Scientist: A leucine in one of the target's loops pairs its backbone with our antibody's. The target is a TY-Chap central domain-containing protein from Gordonia, possibly just one domain: MANVDAVKSKVQEFLVSNLNNVGLTKDGFTIRNGSAQIFVSVRQWGDKDTLVKFEVPVLFDVPRSPELYEYIAFHASDWVFGTIGLNASDEDPGKVVITLEHSLQGDYLDEPELMEAVRLLAQIGDKIDDELKSQFGGTRFHEDD

The starting Fv has a heavy chain, HC, and a light chain, LC, each numbered sequentially: VH: DVQLKQSGPGLVQPSQSLSITCTVSGFSLSIYGFHWVRQSPGKGLEWLGVIEPLGSAIYNAAFISRLTISKDNSKSQVFFKMNSLQANDTGIYYCGREDSKGNIAYWGQGTSVTVSS VL: DIQMTQTTSSLSASLGDRVTISCRASQDVDNYLNWYQQKPDGTVKLLIYYASNLQSGVPSRFSGSGSGTDYSLTISNLEQEDIATYFCQQLYKFPYTFGGGTKLEIK

Computed backbone of the complex, before any changes:
């Protein structure tokens, strides 16, 4: 618990020092970058370690299809940062959310490493949301760019 | 014609929960964010949080442990629930809708809340 | 948190006067600064956004100015309906904090 709280405070300091749009959510922090939204949480990992988890919901309301599942199965790890996957929609069982996820070890995380991960995940999320939307449909997190 | 109408109790006992509903008309809830702001004699106006169009809420750190902001698009309602009220939570609570630039351009009439011991 | 200071809590003026209300931020807010009017009945209205832009439907006698940490709301040709409390708010960093308010009264 103390390590999680200390790492969370450190992560908050790094984010706030570099960005003016850091929001506090029930699960951690959120940042908007263009059409993408990044969620950052700090969690305990095993007995002694901490995990900094990044979640980028790329597209909502995406119709299920065998073509989508095959794409994810073969291309989930195409990027240096982040892995794409699918989450079920709570509201519509025929739909999914395409999500980009990444994790870093938290205990020794420094400011350059955190901010590079944020920058790269935001860039990748922004880049792939248009491409995947044209292939599979759905709605971007923010439609105003 | 944008209207925000608030409902909720005027008197709350200490340690109880406060629930306020902001009912909206004239626009879709899925387009704009909604803020909650309170006014108290001791602290003036305090920004409490905002719920974004897709349902993610952002909170003031001072309130996040006991405040939940949510909405139901089908009912055109935004919900405010705050637990563990104390005397210094007495004040007027407002909901407000963003415009396209993120400003709180439209305000509800306010809900006066008194926390009596 | 960014602190917003309105050093004048109460102000008296005569009809037709020009009134200036000041707001100081504890750090640069890059013109992400709004002004609100709260009438005695509790009604709140956005007047000025992004430091100097007049909100639609607001009389042109209201204007905003300033930059960095120092901002002002000016009311020219004061009218009876301008009896209210005026608040600034920064929208640069969460939480979006307000000034303490300036209550305007007419002599």
């Amino acid at each position: 618990m103390a390590n999680v709280d200390a790492v969370k405070s450190k992560v908050q300091e790094f984010l706030v020092s570099n960005l003016n749009n850091v929001g506090l959510t029930k699960d951690g922090f959120t940042i908007r970058n263009g059409s993408a939204q990044i969620f950052v949480s700090v969690r305990q990992w095993g007995d002694k370690d901490t995990l900094v988890k990044f979640e980028v919901p790329v597209l909502f309301d995406v119709p299920r299809s065998p073509e989508l599942y095959e794409y994810i199965a073969f291309h989930a790890s195409d990027w240096v940062f982040g892995t794409i996957g699918l989450n079920a929609s709570d509201e519509d069982p025929g739909k999914v959310v395409i999500t980009l996820e990444h994790s870093l070890q938290g205990d020794y995380l420094d400011e350059p490493e955190l901010m590079e991960a944020v920058r790269l995940l935001a860039q990748i999320g922004d880049k792939i949301d248009d491409e995947l939307k044209s292939q599979f449909g759905g709605t971007r997190f923010h439609e105003d760019d | 014609d944008v209207q925000l109408k608030q409902s909720g109790p005027g008197l709350v006992q200490p340690s109880q929960s406060l629930s306020i509903t902001c009912t909206v008309s004239g626009f879709s809830l899925s387009i704009y964010g909604f803020h909650w702001v309170r006014q108290s004699p001791g602290k003036g106006l305090e920004w409490l949080g905002v719920i974004e169009p897709l349902g993610s809420a952002i909170y003031n750190a001072a309130f996040i442990s006991r405040l939940t902001i949510s909405k139901d698009n089908s009912k055109s309602q935004v919900f405010f629930k705050m637990n563990s009220l104390q005397a210094n939570d007495t004040g007027i609570y407002y909901c407000g809708r963003e415009d396209s630039k993120g400003n709180i351009a439209y305000w509800g009439q306010g809900t006066s809340v008194t926390v009596s011991s | 948190d960014i602190q917003m200071t309105q050093t004048t809590s109460s102000l008296s003026a005569s009809l037709g006067d020009r009134v200036t209300i000041s707001c100081r931020a504890s750090q640069d807010v890059d013109n992400y600064l709004n002004w609100y009017q709260q009438k005695p009945d509790g009604t709140v209205k956005l007047l000025i956004y992004y430091a100097s832009n007049l909100q639609s439907g607001v009389p042109s006698r209201f204007s905003g100015s300033g930059s960095g940490t120092d901002y002002s709301l000016t009311i020219s040709n004061l009218e009876q309906e301008d009896i209210a409390t005026y608040f600034c708010q920064q929208l640069y960093k969460f939480p979006y904090t307000f000034g303490g308010g300036t209550k305007l009264e007419i002599k």

How do they meet?

Colleague: Every structure and outcome here is a model's prediction, not a measurement. That leucine, target L24, hydrogen-bonds with HC Y59 in CDR-H2. Nearby, HC I58 rests on target G23 and T30, and HC L54 on target F60 and F141. Framework residues HC I64 and L67 bond to target K26 through their backbones, while CDR-L3 meets target N20, N21 and G23.

Scientist: What do HC E52L and I58W do in CDR-H2?

Colleague: They are predicted to weaken binding greatly. The mutant has no reliable placement, so contacts cannot explain why. Tryptophan may be too bulky where isoleucine lies against target G23 and T30.

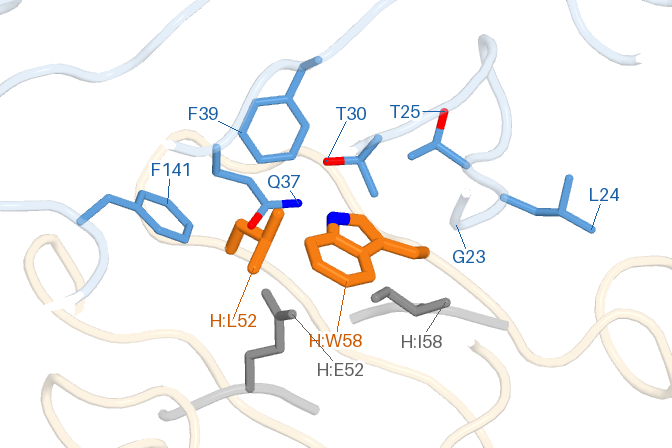
HC I58W and E52L near target G23, T30 and F141, with old side chains gray, new ones orange and target residues blue. In every panel, a dashed line is a polar contact in that particular model; some don't hold up in repeat predictions, and the text doesn't count them.

Scientist: And HC S56Y with S100I?

Colleague: This pair is predicted to strengthen binding, and both mutations carry forward. HC S56 only grazes target F39, whereas tyrosine packs against it. In CDR-H3, isoleucine reaches target E143, where serine has no lasting contact. The antibody shifts, and the LC Y92 backbone bonds to target N21. Larger side chains plausibly fill empty space, though neither earns the credit alone.

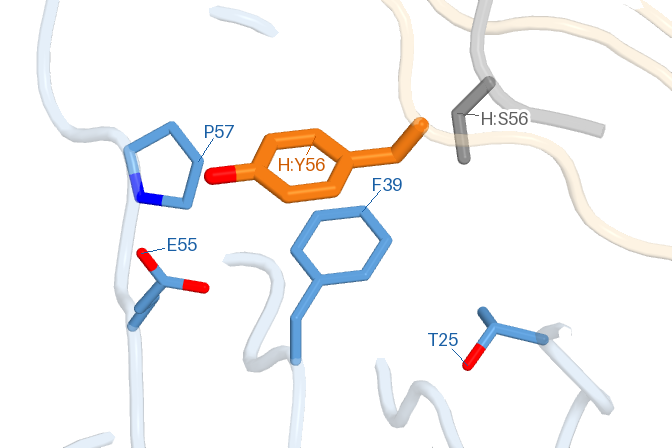
HC S56Y beside target T25, F39, E55 and P57.

Scientist: What about HC Y56E and Y59L with LC K93S?

Colleague: They are predicted to destabilize the complex severely, relative to the best design so far. Glutamate still touches target F39 but sits near target D27, probably repelling it. HC L59 keeps tyrosine's contacts, and LC S93 meets target N20 instead of N21. A new salt bridge from HC E98 to target R32 apparently cannot compensate.

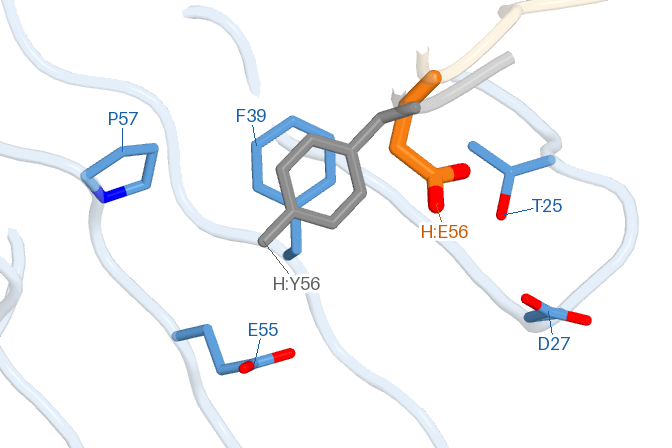
HC Y56E with target D27, F39 and E55.

Scientist: How about HC Y56I with LC F94H?

Colleague: Binding is predicted to weaken. Isoleucine retains target F39 and adds T25, while the CDR-L3 histidine keeps phenylalanine's contacts and adds a hydrogen bond to target N21. These contacts don't explain the loss.

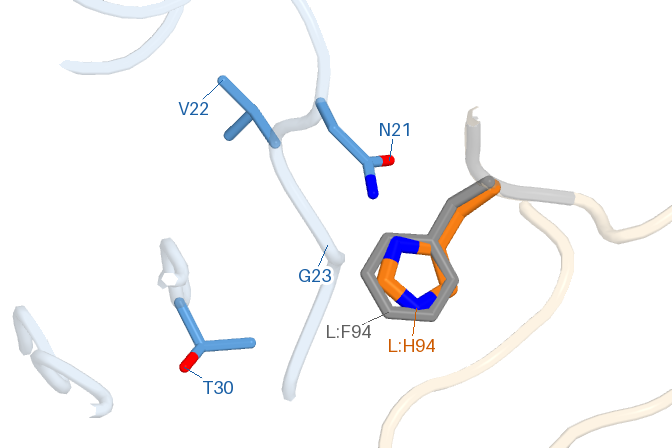
LC F94H beside target N21, V22, G23 and T30.

Scientist: Suppose the mutations are LC F94I and Y96D?

Colleague: Predicted binding is about unchanged, so neither is kept. Isoleucine loses packing against target N21 but preserves the backbone bond to it and contact with G23. LC Y96 only brushes target N21, so aspartate's lack of contact may cost little.

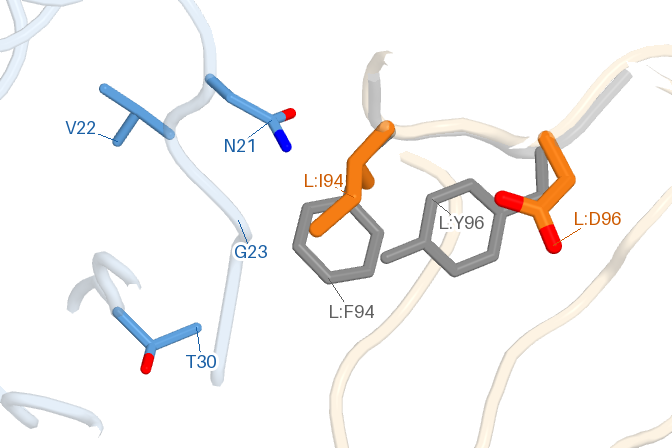
LC F94I and Y96D near target N21 and G23.

Scientist: What happens with HC Y56V and Y59D?

Colleague: They are predicted to destabilize the complex greatly, and no dependable pose emerges. The tyrosines lie against target F39 and K26, respectively. Removing both rings may strip away too much packing, but that is an inference.

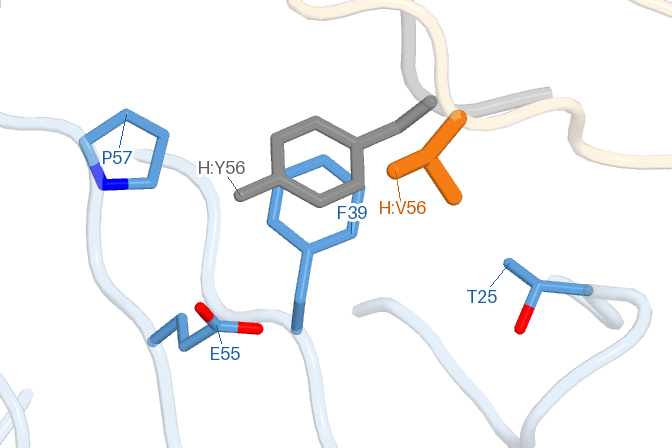
HC Y56V with target T25, F39, E55 and P57.

Scientist: And HC S30N and L54D with LC Y96F?

Colleague: That combination is predicted to weaken binding sharply. HC L54 sits among target P57, V97 and F141; aspartate keeps only F141, and its charge probably suits this nonpolar patch poorly. HC N30, in CDR-H1, and LC F96 lose their predecessors' faint contacts. The antibody also moves, separating HC I100 from target E143.

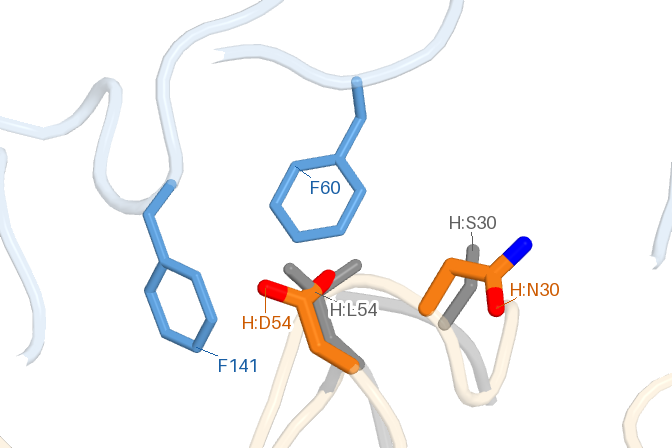
HC L54D and S30N near target F60 and F141, with the old binder laid onto the new pose.

Scientist: What of HC P53A and I100Y with LC F94L?

Colleague: Binding is predicted to weaken greatly. Tyrosine merely skims target E143, where isoleucine packs. LC L94 keeps the backbone bond to target N21 but loses phenylalanine's packing on N21 and G23. HC position 53 makes no steady contact either way, although proline may help shape the loop.

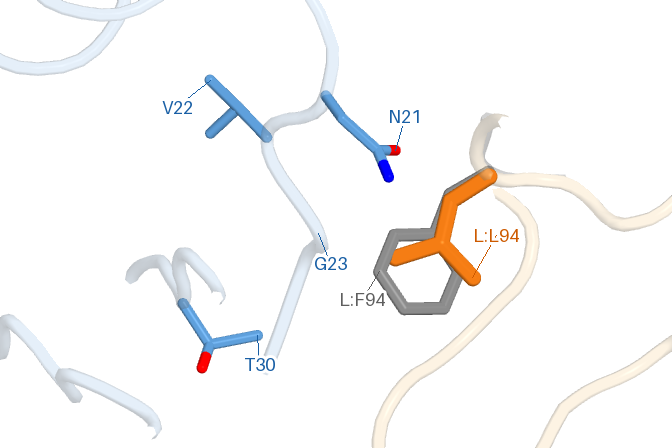
LC F94L beside target N21, V22 and G23.

Scientist: How does HC I58L with I100N fare?

Colleague: It is predicted to destabilize the complex badly. Leucine holds target T30 but loses G23, and asparagine gives up isoleucine's contact with target E143. LC Y92 and K93 also release target N21. Side-chain shape may matter at HC position 58, though this mutant doesn't isolate it.

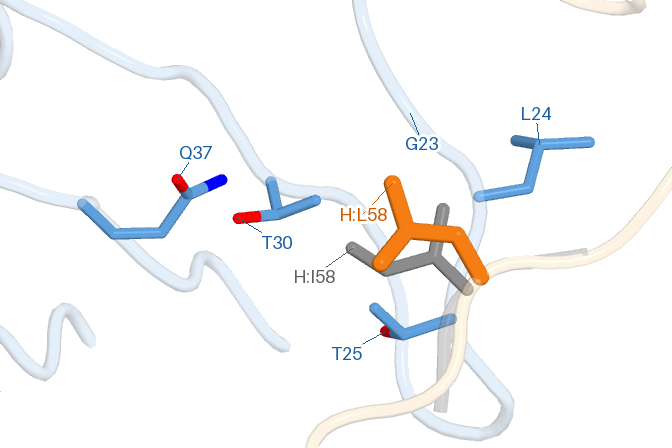
HC I58L with target G23, L24 and T30.

Scientist: And HC E52L together with Y56V?

Colleague: Predicted stability stays about level, and the best design so far stands. Leucine packs against target F141, where glutamate makes only glancing contacts nearby, and valine touches target T25 as well as F39. But the pose shifts, losing contacts with target P57, E91 and E143. Gains and losses may cancel.

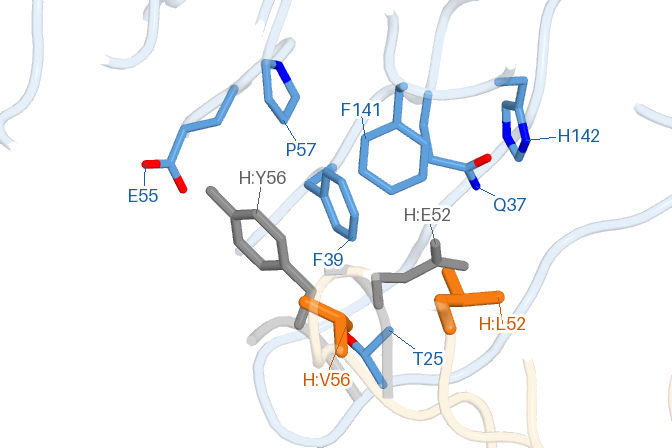
HC Y56V and E52L near target T25, F39 and F141.

Scientist: What do HC S30T and Y59L give?

Colleague: They are predicted to weaken binding greatly. Threonine packs on target E91, which serine hardly reaches, and leucine preserves both the backbone bond to target L24 and contact with K26. The contacts leave this unexplained, although tyrosine's flat ring may support the lysine better.

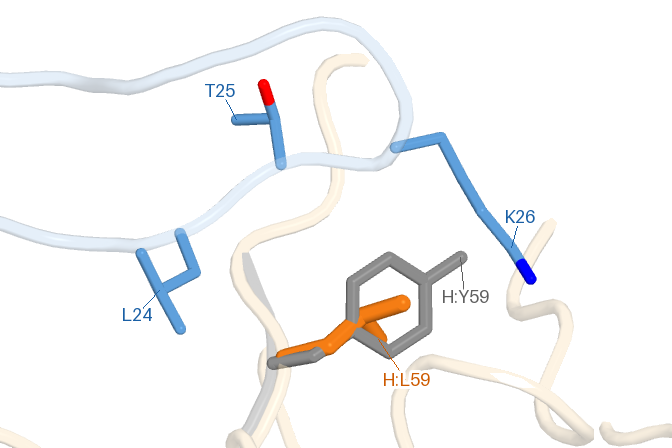
HC Y59L beside target L24, T25 and K26.

Scientist: What about HC E52L, A57T and K101L?

Colleague: These are predicted to destabilize the complex severely. HC L52 gains target F141, and threonine, like alanine, just brushes target L24 and T25. HC L101 loses lysine's slight contact with target E143 and D145, and HC N73 leaves target E91. Nothing there clearly accounts for so large a drop.

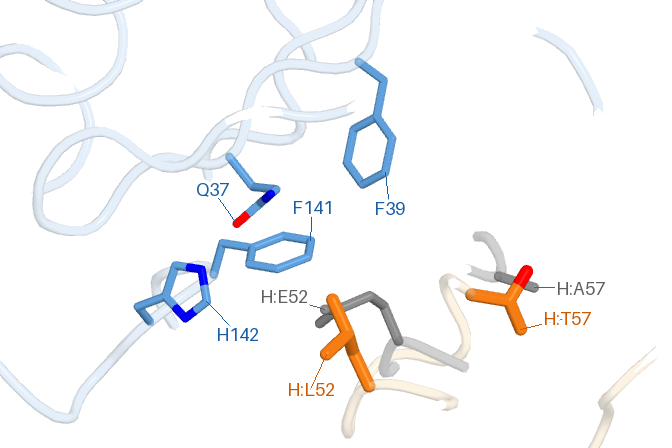
HC E52L and A57T with target Q37, F39, F141 and H142.

Scientist: And HC I58M with LC Y96D?

Colleague: The pair is predicted to weaken binding sharply. Methionine still covers target G23 and T30, and aspartate loses a faint touch on target N21. However, the antibody shifts, losing target P57, E143 and the LC Y92 bond to N21. Since LC Y96D is tolerated alongside F94I, replacing the branched isoleucine is the likelier cause.

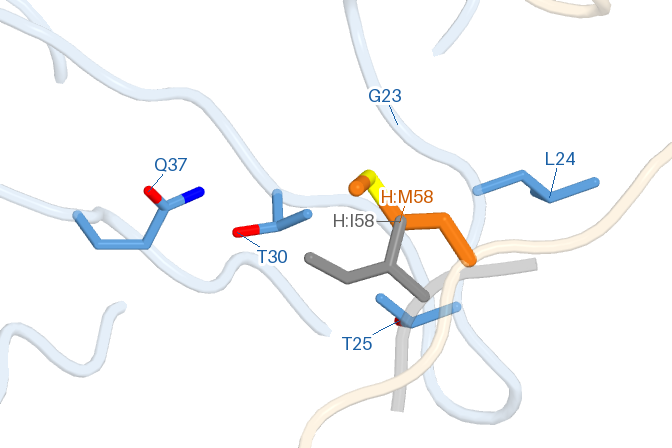
HC I58M near target G23, T30 and Q37.

Scientist: What if methionine goes in through HC S30M, HC L54M and LC Y96M?

Colleague: That is predicted to destabilize the complex. HC M54 keeps target F141 but trades P57 and V97 for F60, while the other methionines replace marginal contacts with nothing steady. The altered pose loses packing on target E91 and E143, which may outweigh new contacts from HC Y56.

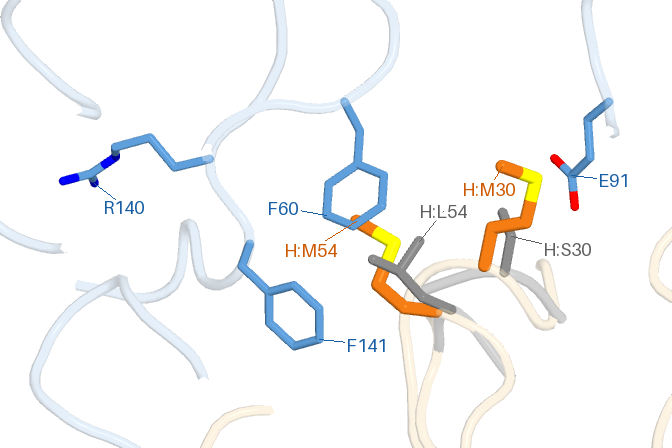
HC L54M and S30M near target F60, E91 and F141, with the old binder superimposed on the new pose.

Scientist: How about HC E52H, L54G and K101S?

Colleague: Together they are predicted to strengthen binding, and all carry forward. Where glutamate scarcely engages, histidine packs against target F60 and F141 and hydrogen-bonds to the F141 backbone. Glycine surrenders leucine's packing, but the pose shifts and HC Y56 reaches both phenylalanines. Removing leucine may make room for the rings. HC S101, like lysine, only grazes the target's acidic end. No mutation's share is isolated.

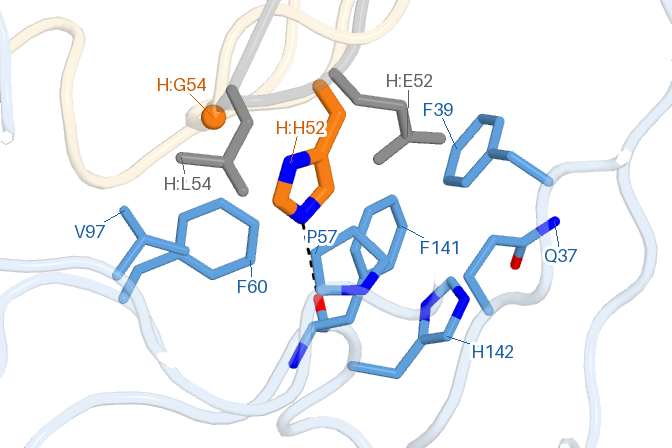
HC E52H and L54G among target P57, F60, V97 and F141.

Scientist: And HC A57K with LC K93G and F94Q?

Colleague: Against the best design so far, they are predicted to weaken binding greatly. Glycine loses lysine's packing on target N21, and glutamine loses the backbone bond to N21 along with packing on N21 and G23. HC K57 stays as peripheral as alanine, so a loosened CDR-L3 seems the likelier explanation.

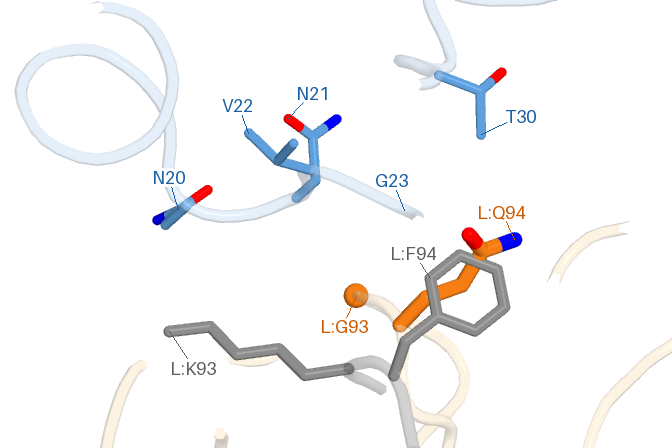
LC F94Q and K93G beside target N20, N21 and G23.

Scientist: Which design is best overall?

Colleague: The one carrying HC E52H, L54G, S56Y, S100I and K101S, a set predicted to strengthen binding greatly over the start, with a confidently modelled interface: VH: DVQLKQSGPGLVQPSQSLSITCTVSGFSLSIYGFHWVRQSPGKGLEWLGVIHPGGYAIYNAAFISRLTISKDNSKSQVFFKMNSLQANDTGIYYCGREDISGNIAYWGQGTSVTVSS VL: DIQMTQTTSSLSASLGDRVTISCRASQDVDNYLNWYQQKPDGTVKLLIYYASNLQSGVPSRFSGSGSGTDYSLTISNLEQEDIATYFCQQLYKFPYTFGGGTKLEIK

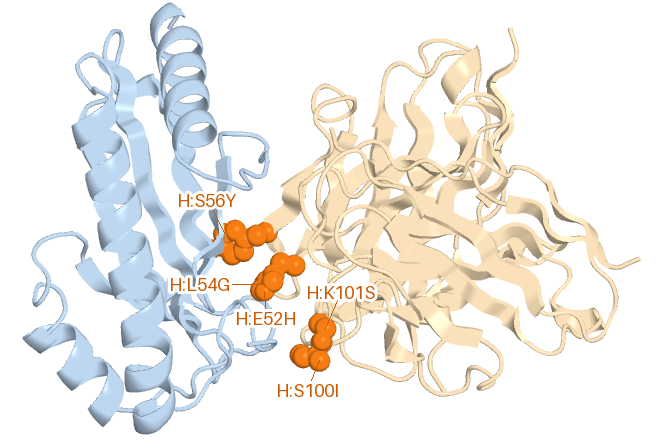
The whole final complex, with the target pale blue, the binder pale orange and side chains that differ from the start as orange spheres.

Scientist: So what does this target want from a binder?

Colleague: The predictions favor rings against its phenylalanines. HC H52 meets target F60 and F141, while HC Y56 spans target F39, P57, F60 and F141 and hydrogen-bonds to E55. They are favored together with glycine at HC position 54. At the edges, HC I100 packs on target E143 and HC N73 bonds to target E91.

Along the target's loop from N21 to K26, they favor backbone hydrogen bonds from HC Y59, I64 and L67 and LC F94, supported by close packing. That means keeping isoleucine at HC position 58 and tyrosine at 59, since every mutant replacing either is predicted to bind far more weakly, though each carries other mutations too. LC position 94 appears to want a nonpolar side chain that reaches target G23, such as phenylalanine or isoleucine. The predictions argue against acidic residues at HC positions 54 and 56, and against mutations that loosen CDR-L3 from target N21.